# Editing a minibinder against a D,D-heptose 1,7-bisphosphate phosphatase

A tyrosine, followed directly by a phenylalanine on a short β-strand, marks this site on the D,D-heptose 1,7-bisphosphate phosphatase from the Parcubacteria group. Around it lie loops and helices rich in lysine and arginine. All structures and binding effects described here were inferred by computation, not observed.

Target sequence: MSDRLRPAAFLDRDGTVVRNIYRPWLGKYTAPFSMDELWFAPGVLMAMSILDDAGYLRILITNQPDVSYGWITREEWGKIQKEVIRNLRLGGAYFCRHRRGDSCYFRKPNPGMILAAAKKWGVDLAASFIVGDTDADTGAGKAAGCRTILIDADYNKAVEADFRVPNILEAAKLIRDL

Starting binder, 64 residues: GYTPEDTEFLPYLNSQGDGISIFFDDENKKAELVFFDADDNEIEPTEEDYEYAKSLVEAAGFSV

Computed backbone of the complex, before any changes:
């Protein structure tokens, strides 16, 4: 292995770096379905700066089934994704369009996207973190050998993780200080 | 059979916005690779990027 392996912060998109949108008719939160619904999480730009200054690669790892479900066009989804990557100056982005229930090595909680990113970018997984808001995130991190940080929310009180924090800014501060 | 709507994995290859769509045919354990630039134009991959994509397909239990 190269002696240049680097730590990474693997970041979920929705509910972590981008706000979830509550849909009353569904009784649950979803990703944004349009550019008008795209809101970055409070403190995310400072969080990205903290992680960058601490020497962490910042790599997006996200399940993105909404195009496959028909909730958003491929074109509109692409606009949102490009805006997220550009604004956060992400080093890499990995996403899987498979739906829940599809068999896919890459869809979280499977570790395939994390492992693919680690191979491409030379990541030291044991020194790395995954930050997300669901058991898909913590499951993928555990399977890949990362430490896990969960963004606390009403819908994830039963989810176990190595750390639980109130938001992405506090996740970044925790990663810097560990 | 394979269709684009069935299975897709999209790794971001570089800072210029190049990417890979990998379309899996679960019935035949085959995958199709399409490389594209930031404007969604299909491009010819480098040998390195092709081998990377092929390795992802193989790690998933499929073949190109």
């Amino acid at each position: 292995m190269s002696d240049r392996l680097r730590p990474a912060a693997f970041l979920d998109r929705d509910g972590t770096v981008v706000r979830n949108i509550y849909r009353p008719w569904l009784g649950k939160y979803t990703a944004p379905f349009s550019m008008d619904e795209l809101w970055f999480a409070p403190g995310v730009l400072m969080a990205m700066s903290i992680l960058d200054d601490a020497g962490y690669l910042r790599i997006l790892i996200t399940n993105q089934p909404d195009v496959s479900y028909g909730w958003i066009t491929r074109e509109e989804w692409g606009k949102i994704q490009k805006e997220v990557i550009r604004n956060l100056r992400l080093g890499g982005a990995y996403f899987c369009r498979h739906r829940r229930g599809d068999s896919c090595y890459f869809r979280k909680p499977n570790p395939g996207m994390i492992l693919a990113a680690a191979k491409k970018w030379g990541v030291d997984l044991a020194a790395s973190f995954i930050v997300g808001d669901t058991d898909a995130d913590t499951g993928a991190g555990k399977a890949a050998g990362c430490r896990t940080i969960l963004i606390d929310a009403d819908y994830n009180k039963a989810v176990e993780a190595d750390f639980r924090v109130p938001n992405i800014l506090e996740a970044a501060k925790l990663i810097r200080d560990l | 059979g394979y269709t684009p709507e069935d299975t897709e994995f999209l790794p971001y290859l570089n800072s210029q916005g190049d990417g890979i769509s990998i379309f899996f045919d679960d019935e035949n354990k085959k995958a199709e690779l399409v490389f594209f630039d930031a404007d969604d134009n299909e491009i010819e991959p480098t040998e390195e990027d092709y081998e990377y994509a092929k390795s992802l397909v193989e790690a998933a239990g499929f073949s190109v």

The binder began with its first strand near target Y94 and its helix against target Y105, F106, A116, K119 and K120. Each trial edited the best design so far, called the reference. Edits always refer to the binder, and every residue numbered above 64 belongs to the target.

## Trial 1: E8Y and A59L

Binder E8, on the first strand, formed a salt bridge with target R74, while A59 in the helix rested against Y105. When E8Y and A59L were introduced, predicted binding weakened.

The variant had no reliable pose. Tyrosine cannot replace a charge pair and leucine may have crowded Y105, but neither effect was isolated.

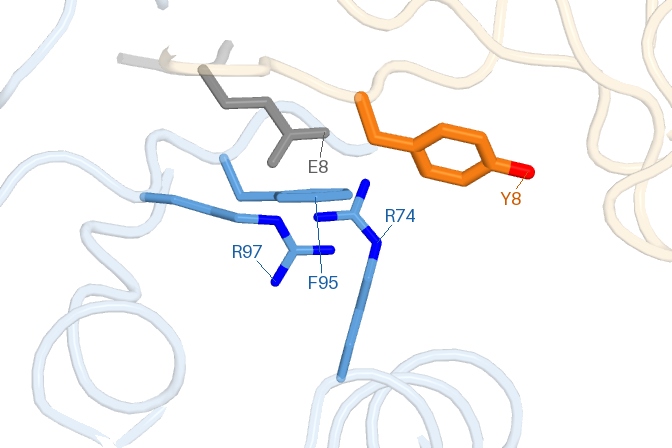
E8Y laid onto the earlier pose near target R74, F95 and R97, with the old side chain gray, the new one orange and target residues blue. Dashes in these pictures mark polar contacts in a single prediction; the text follows the consensus of the predictions, so the two can differ.

## Trial 2: D6N and T7Q

In the binder's N-terminal loop, D6 had no lasting contact and T7 only grazed target H98. In the D6N/T7Q variant, the modelled association was weaker than in the reference.

Its placement was uncertain. Losing a negative charge near a basic surface might have mattered, though the old contacts offered little explanation.

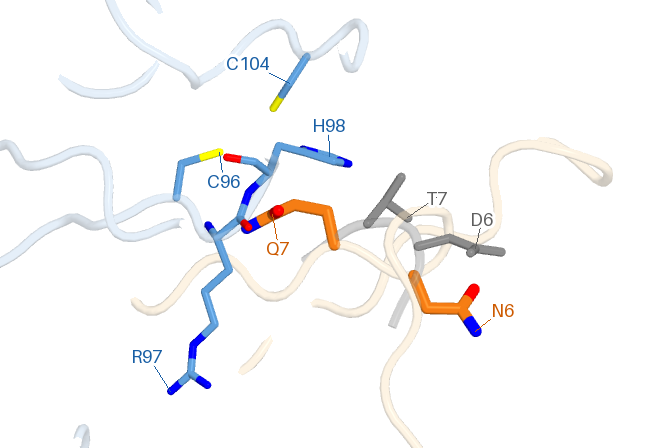
T7Q and D6N near target C96, R97, H98 and C104.

## Trial 3: L10V and Q16E

Strand residue L10 only brushed target A93, Y94 and F95, and loop residue Q16 had no steady partner. With L10V and Q16E, the binder was predicted to bind far more strongly, and it became the reference.

The pose shifted. V10 lay against F95 and formed a backbone-to-backbone hydrogen bond with it. Binder Y12 also reached F95, F9 reached C96, and D6 paired with R99. This suggested better pairing between binder and target strands. E16 found no partner, but its added charge could have contributed.

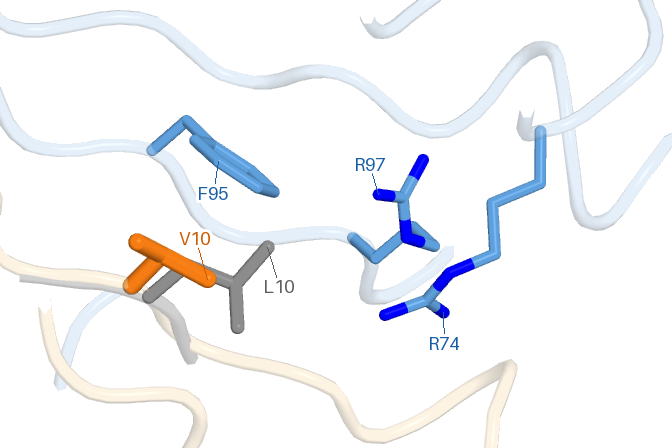
L10V beside target R74, F95 and R97.

## Trial 4: S15Y and L56M

Loop residue S15 lightly touched target I85 and L90, while helix residue L56 sat against F106 and A116. The S15Y/L56M form was predicted to grip the target far less tightly.

No dependable pose emerged. Flexible methionine may have filled the hydrophobic patch less well than leucine, or tyrosine may have disturbed the loop.

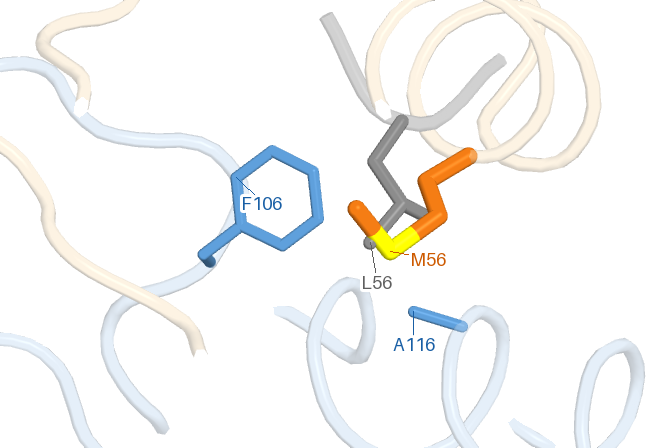
L56M beside target F106 and A116.

## Trial 5: P11I

P11, in the first strand, leaned on target Y94. Against the target, P11I made for a better predicted binder, and it was carried forward.

I11 kept the Y94 contact, and the gains appeared nearby. Binder V10 reached W77, S15 formed a backbone-to-backbone hydrogen bond with L90, and E5 made a backbone hydrogen bond to R97. Proline restricts the backbone and lacks an amide hydrogen, whereas isoleucine suits strands, so the edit probably let the whole segment settle against the target.

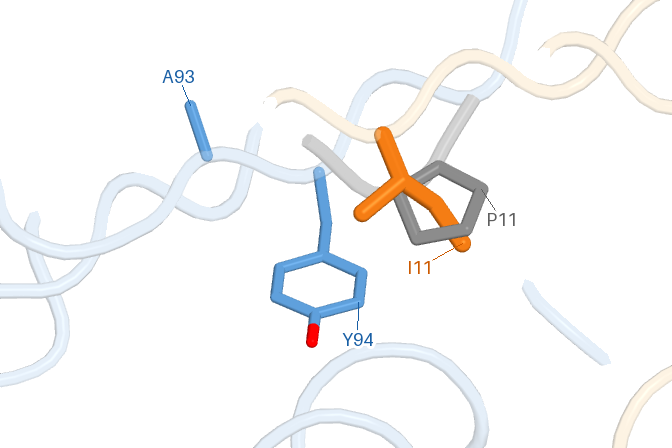
P11I beside target A93 and Y94.

## Trial 6: F9W, E48P and A60I

Strand residue F9 nestled among target Y94, F95, C96, F106 and M113. In the helix, E48 skimmed K120 and A60 touched Y105 and F106. According to the prediction, the F9W/E48P/A60I variant bound far worse than the reference.

W9 touched only C104 and F106, I60 kept only Y105, and P48 had no stable contact. Binder F24 lost F106, A59 lost Y105 and E5 lost R97. Tryptophan may have been too large for the pocket, and proline may have strained the helix.

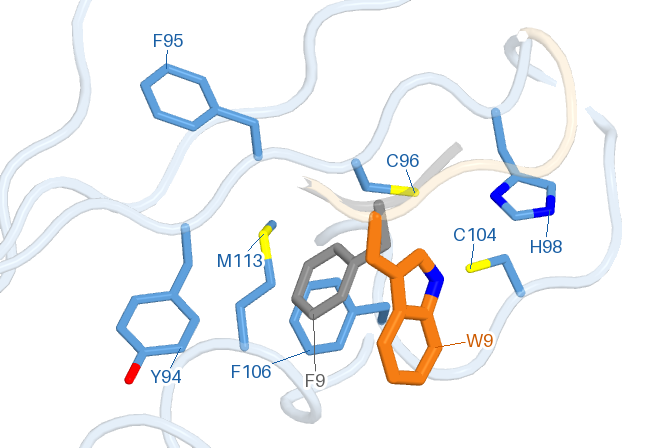
F9W among target Y94, F95, C96, H98, C104, F106 and M113.

## Trial 7: G17Y and F24I

Loop residue G17 just reached target I85, and F24 on the second strand lay against F106. Introducing G17Y and F24I greatly weakened predicted binding.

Y17 touched K82 and I85 and hydrogen-bonded to the K82 backbone, but I24 lost hold of F106. Contacts from binder E5 to R97, D6 to S68 and V10 to W77 also disappeared. Losing the aromatic pair, or glycine's backbone freedom, probably outweighed the additions.

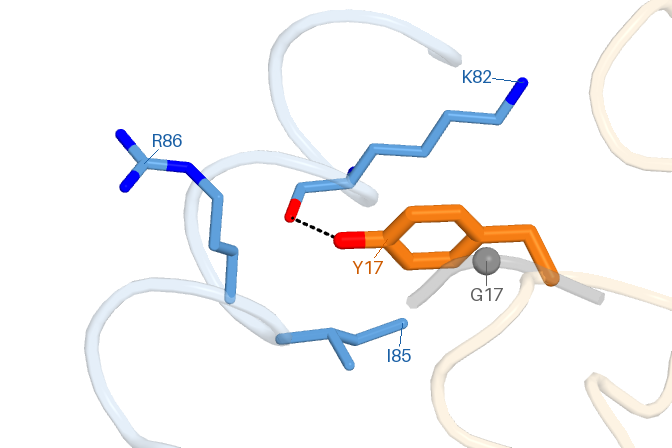
G17Y near target K82, I85 and R86.

## Trial 8: Y2E and A60I

Y2, near the binder's N-terminus, touched target R99 and D102 and hydrogen-bonded to the latter. Helix residue A60 met Y105 and F106. In the Y2E/A60I variant, computed binding was about as strong as in the reference, which was retained.

E2 only grazed R99. I60 kept both aromatic partners, although binder A59 lost Y105. The Y2 contacts therefore looked dispensable, and A60I seemed an unlikely sole cause of the drop in trial 6.

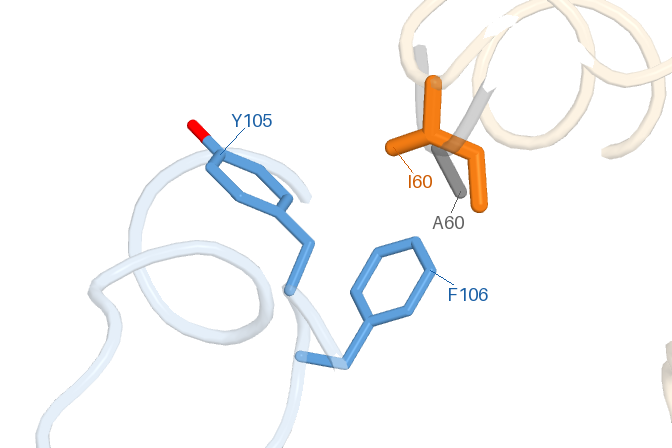
A60I beside target Y105 and F106.

## Trial 9: F9L, V10L and L33I

F9 occupied the pocket of target Y94, F95, C96, F106 and M113. V10 touched W77 and paired with F95, while L33 on the third strand had no regular target contact. With F9L, V10L and L33I, the binder was predicted to bind more strongly and became the reference.

L9 retained only F106 and M113, L10 kept valine's contacts, and I33 remained unengaged. Binder Y52 gained packing against A116 and K119. A smaller residue at position 9 may have let the helix sit closer, though no edit was isolated. Leucine's return also showed that the shifted pose did not need valine at position 10.

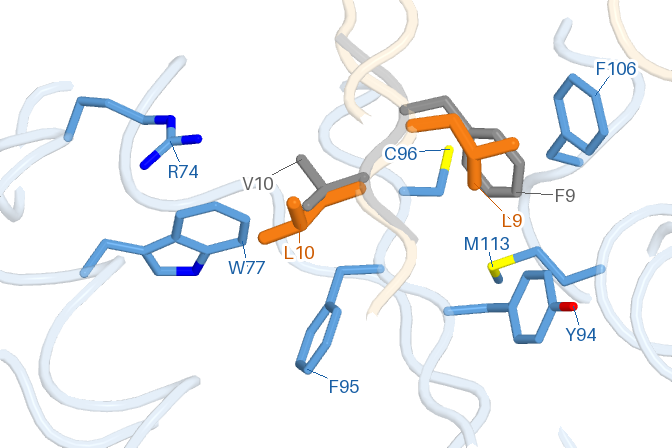
F9L and V10L among target R74, W77, Y94, F95, C96, F106 and M113.

## Trial 10: Y12Q, F24Y and L56M

Strand residue Y12 covered target Q81, I85, A93 and F95 and paired with the A93 backbone. F24 touched F106, and L56 touched F106 and A116. The Y12Q/F24Y/L56M form had a far looser predicted grip.

Q12 kept the backbone bond but packed only against F95, while Y24 and M56 kept their partners. Binder D6 gained a salt bridge with R99, but S15 lost R89 and L90, and Y52 lost its packing with K119. Removing the ring at position 12 was a plausible cause, although L56M had now appeared in both this drop and that of trial 4.

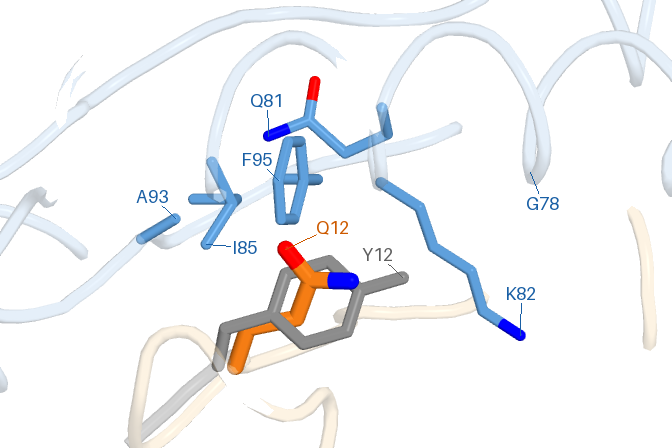
Y12Q among target G78, Q81, K82, I85, A93 and F95.

## Trial 11: L9I

L9 sat against target F106 and M113. L9I made for an essentially unchanged binder in the prediction and was not kept.

I9 exchanged M113 for C96 while holding F106, and binder D6 paired with R99. The pocket apparently accepted either aliphatic shape.

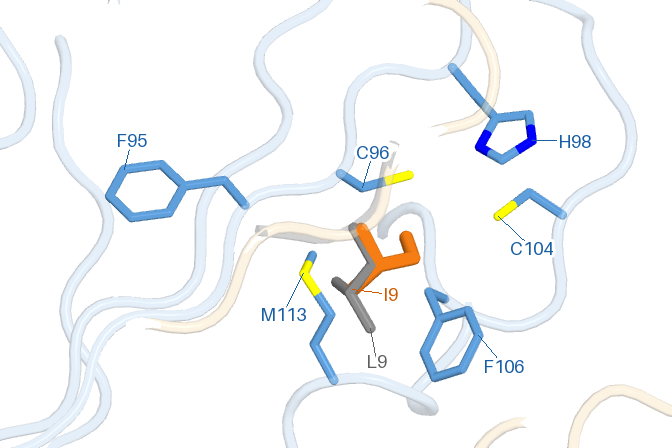
L9I among target F95, C96, H98, C104, F106 and M113.

## Trial 12: S15F

S15 touched target R89 and shared a backbone hydrogen bond with L90. According to the prediction, S15F bound about as well as the reference, which stayed in place.

F15 preserved both interactions, and binder D6 gained a salt bridge with R97. The position seemed to contribute mainly through its backbone, so bulk alone was an unlikely explanation for trial 4.

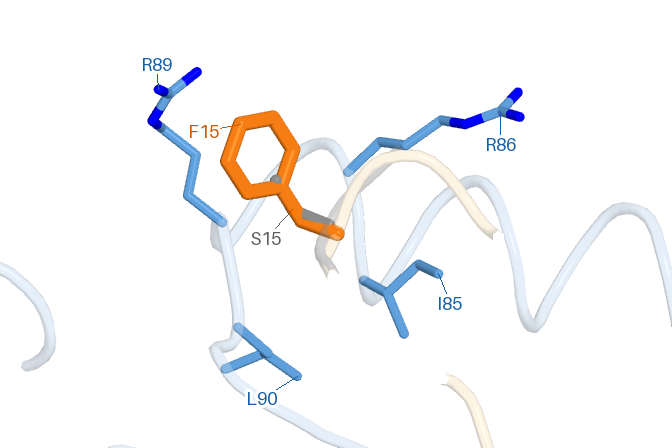
S15F near target I85, R86, R89 and L90.

## Trial 13: Y12F and S15D

Y12 spanned target Q81, I85, A93 and F95, and S15 met R89 and L90. When Y12F and S15D were introduced, predicted binding was essentially unchanged, and neither was adopted.

F12 kept all of tyrosine's contacts and added K82, suggesting that the ring mattered more than the hydroxyl. D15 matched serine's contacts without forming a salt bridge to R89.

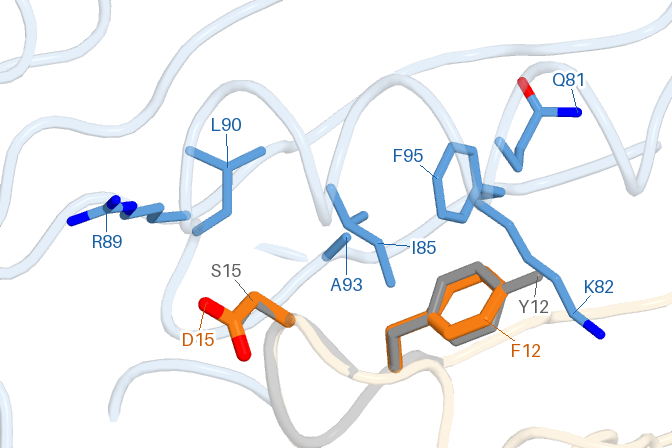
Y12F and S15D near target Q81, K82, I85, R89, L90, A93 and F95.

## Trial 14: Y2L, T7E and A59E

By this point Y2 had no persistent contact, T7 rested on target H98, and A59 on Y105. In the Y2L/T7E/A59E variant, the expected binding was about as strong as in the reference, so the edits were dropped.

L2 stayed free, E7 added C104, and E59 added a salt bridge with K119. Such peripheral contacts may have gained little because water competes for exposed charges.

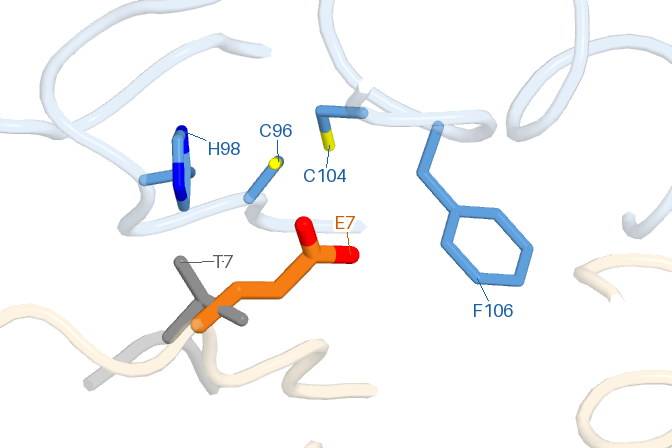
T7E near target C96, H98, C104 and F106.

## Trial 15: I11E, N14T and S15W

I11 lay against target Y94. In the following loop, N14 brushed I85, L90 and G91, and S15 met R89 and the L90 backbone. With I11E, N14T and S15W, the binder was predicted to bind far more weakly.

The pose moved. E11 took over the F95 backbone pairing, while binder L10 left W77 and F95 for Y94 and M113. L9 lost M113 and Y12 gained Y94. T14 grazed I85 and G91, and W15 touched I85, R86 and R89 without the L90 bond. The strand appeared to have slipped out of register, perhaps because glutamate was a poor partner for the Y94 ring.

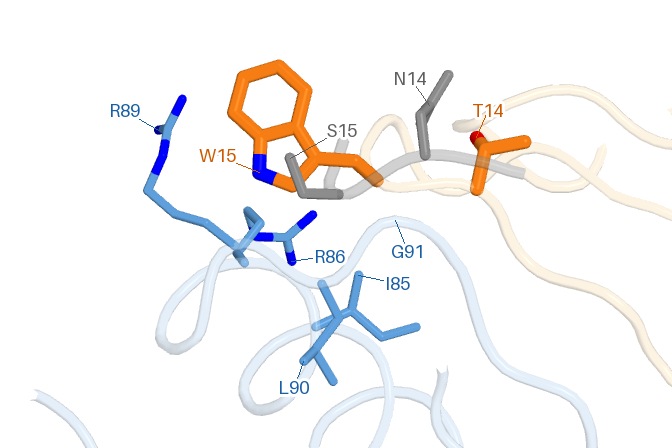
S15W and N14T near target I85, R86, R89, L90 and G91.

## Trial 16: S21R and Y52F

S21 on the second strand lightly touched target R74. Helix residue Y52 hydrogen-bonded to Y94 and the A116 backbone while lying against A116, K119 and K120. The S21R/Y52F form was predicted to grip less tightly.

F52 kept A116 and K120 but lost K119 and both hydrogen bonds, and R21 found no lasting partner. The missing hydroxyl was the likelier cause, though arginine near R74 could also have been repelled.

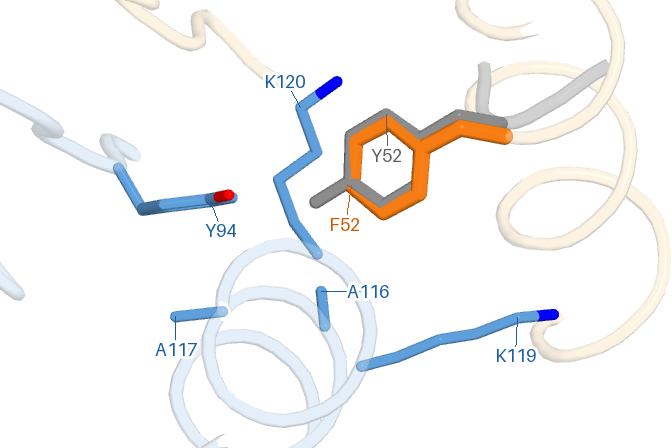
Y52F among target Y94, A116, A117, K119 and K120.

## The final design

The best design came from trial 9. It carried F9L, P11I, Q16E and L33I, with position 10 back at leucine. Its modelled interface was confident, and its predicted binding was far better than that of the start.

Final sequence: GYTPEDTELLIYLNSEGDGISIFFDDENKKAEIVFFDADDNEIEPTEEDYEYAKSLVEAAGFSV

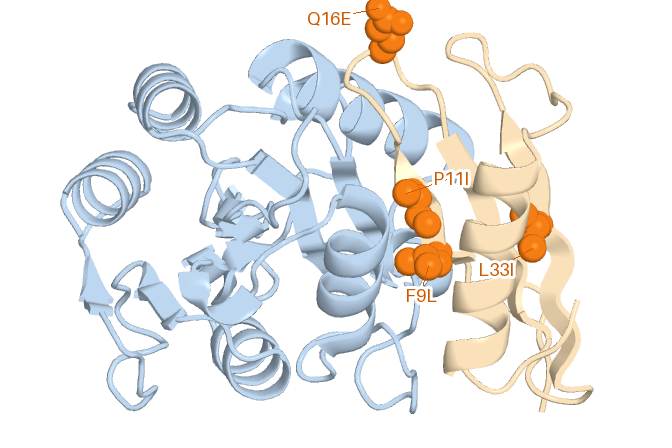
The final complex, with the target pale blue, the binder pale orange and side chains that differ from the start as orange spheres.

## What this target wants from a binder

The predictions favored a binder strand paired with the target backbone, with E8 bonded to R97, L10 to F95 and Y12 to A93, followed by loop residue S15 bonded to L90. Along it, they favored an acid at position 8 for R74 and R97, leucine or isoleucine at 9 against F106, and leucine or valine at 10 against W77 and F95. Isoleucine suited position 11 beside Y94, and tyrosine or phenylalanine suited 12 over I85 and F95.

Beyond that strand, the favored design held target F106 with binder F24, L56 and A60, and used the Y52 hydroxyl to reach Y94 and the A116 backbone. Binder D40 and D49 paired with target K82 and K120. Positions 2, 15, 59 and 60 tolerated some variety.

The clearest thing to avoid was proline at position 11. The predictions also disfavored variants that put tryptophan at 9 or glutamate at 11, removed the ring at 12 or 24, placed methionine at 56 or dropped the hydroxyl at 52, though each of those edits was only tried alongside others.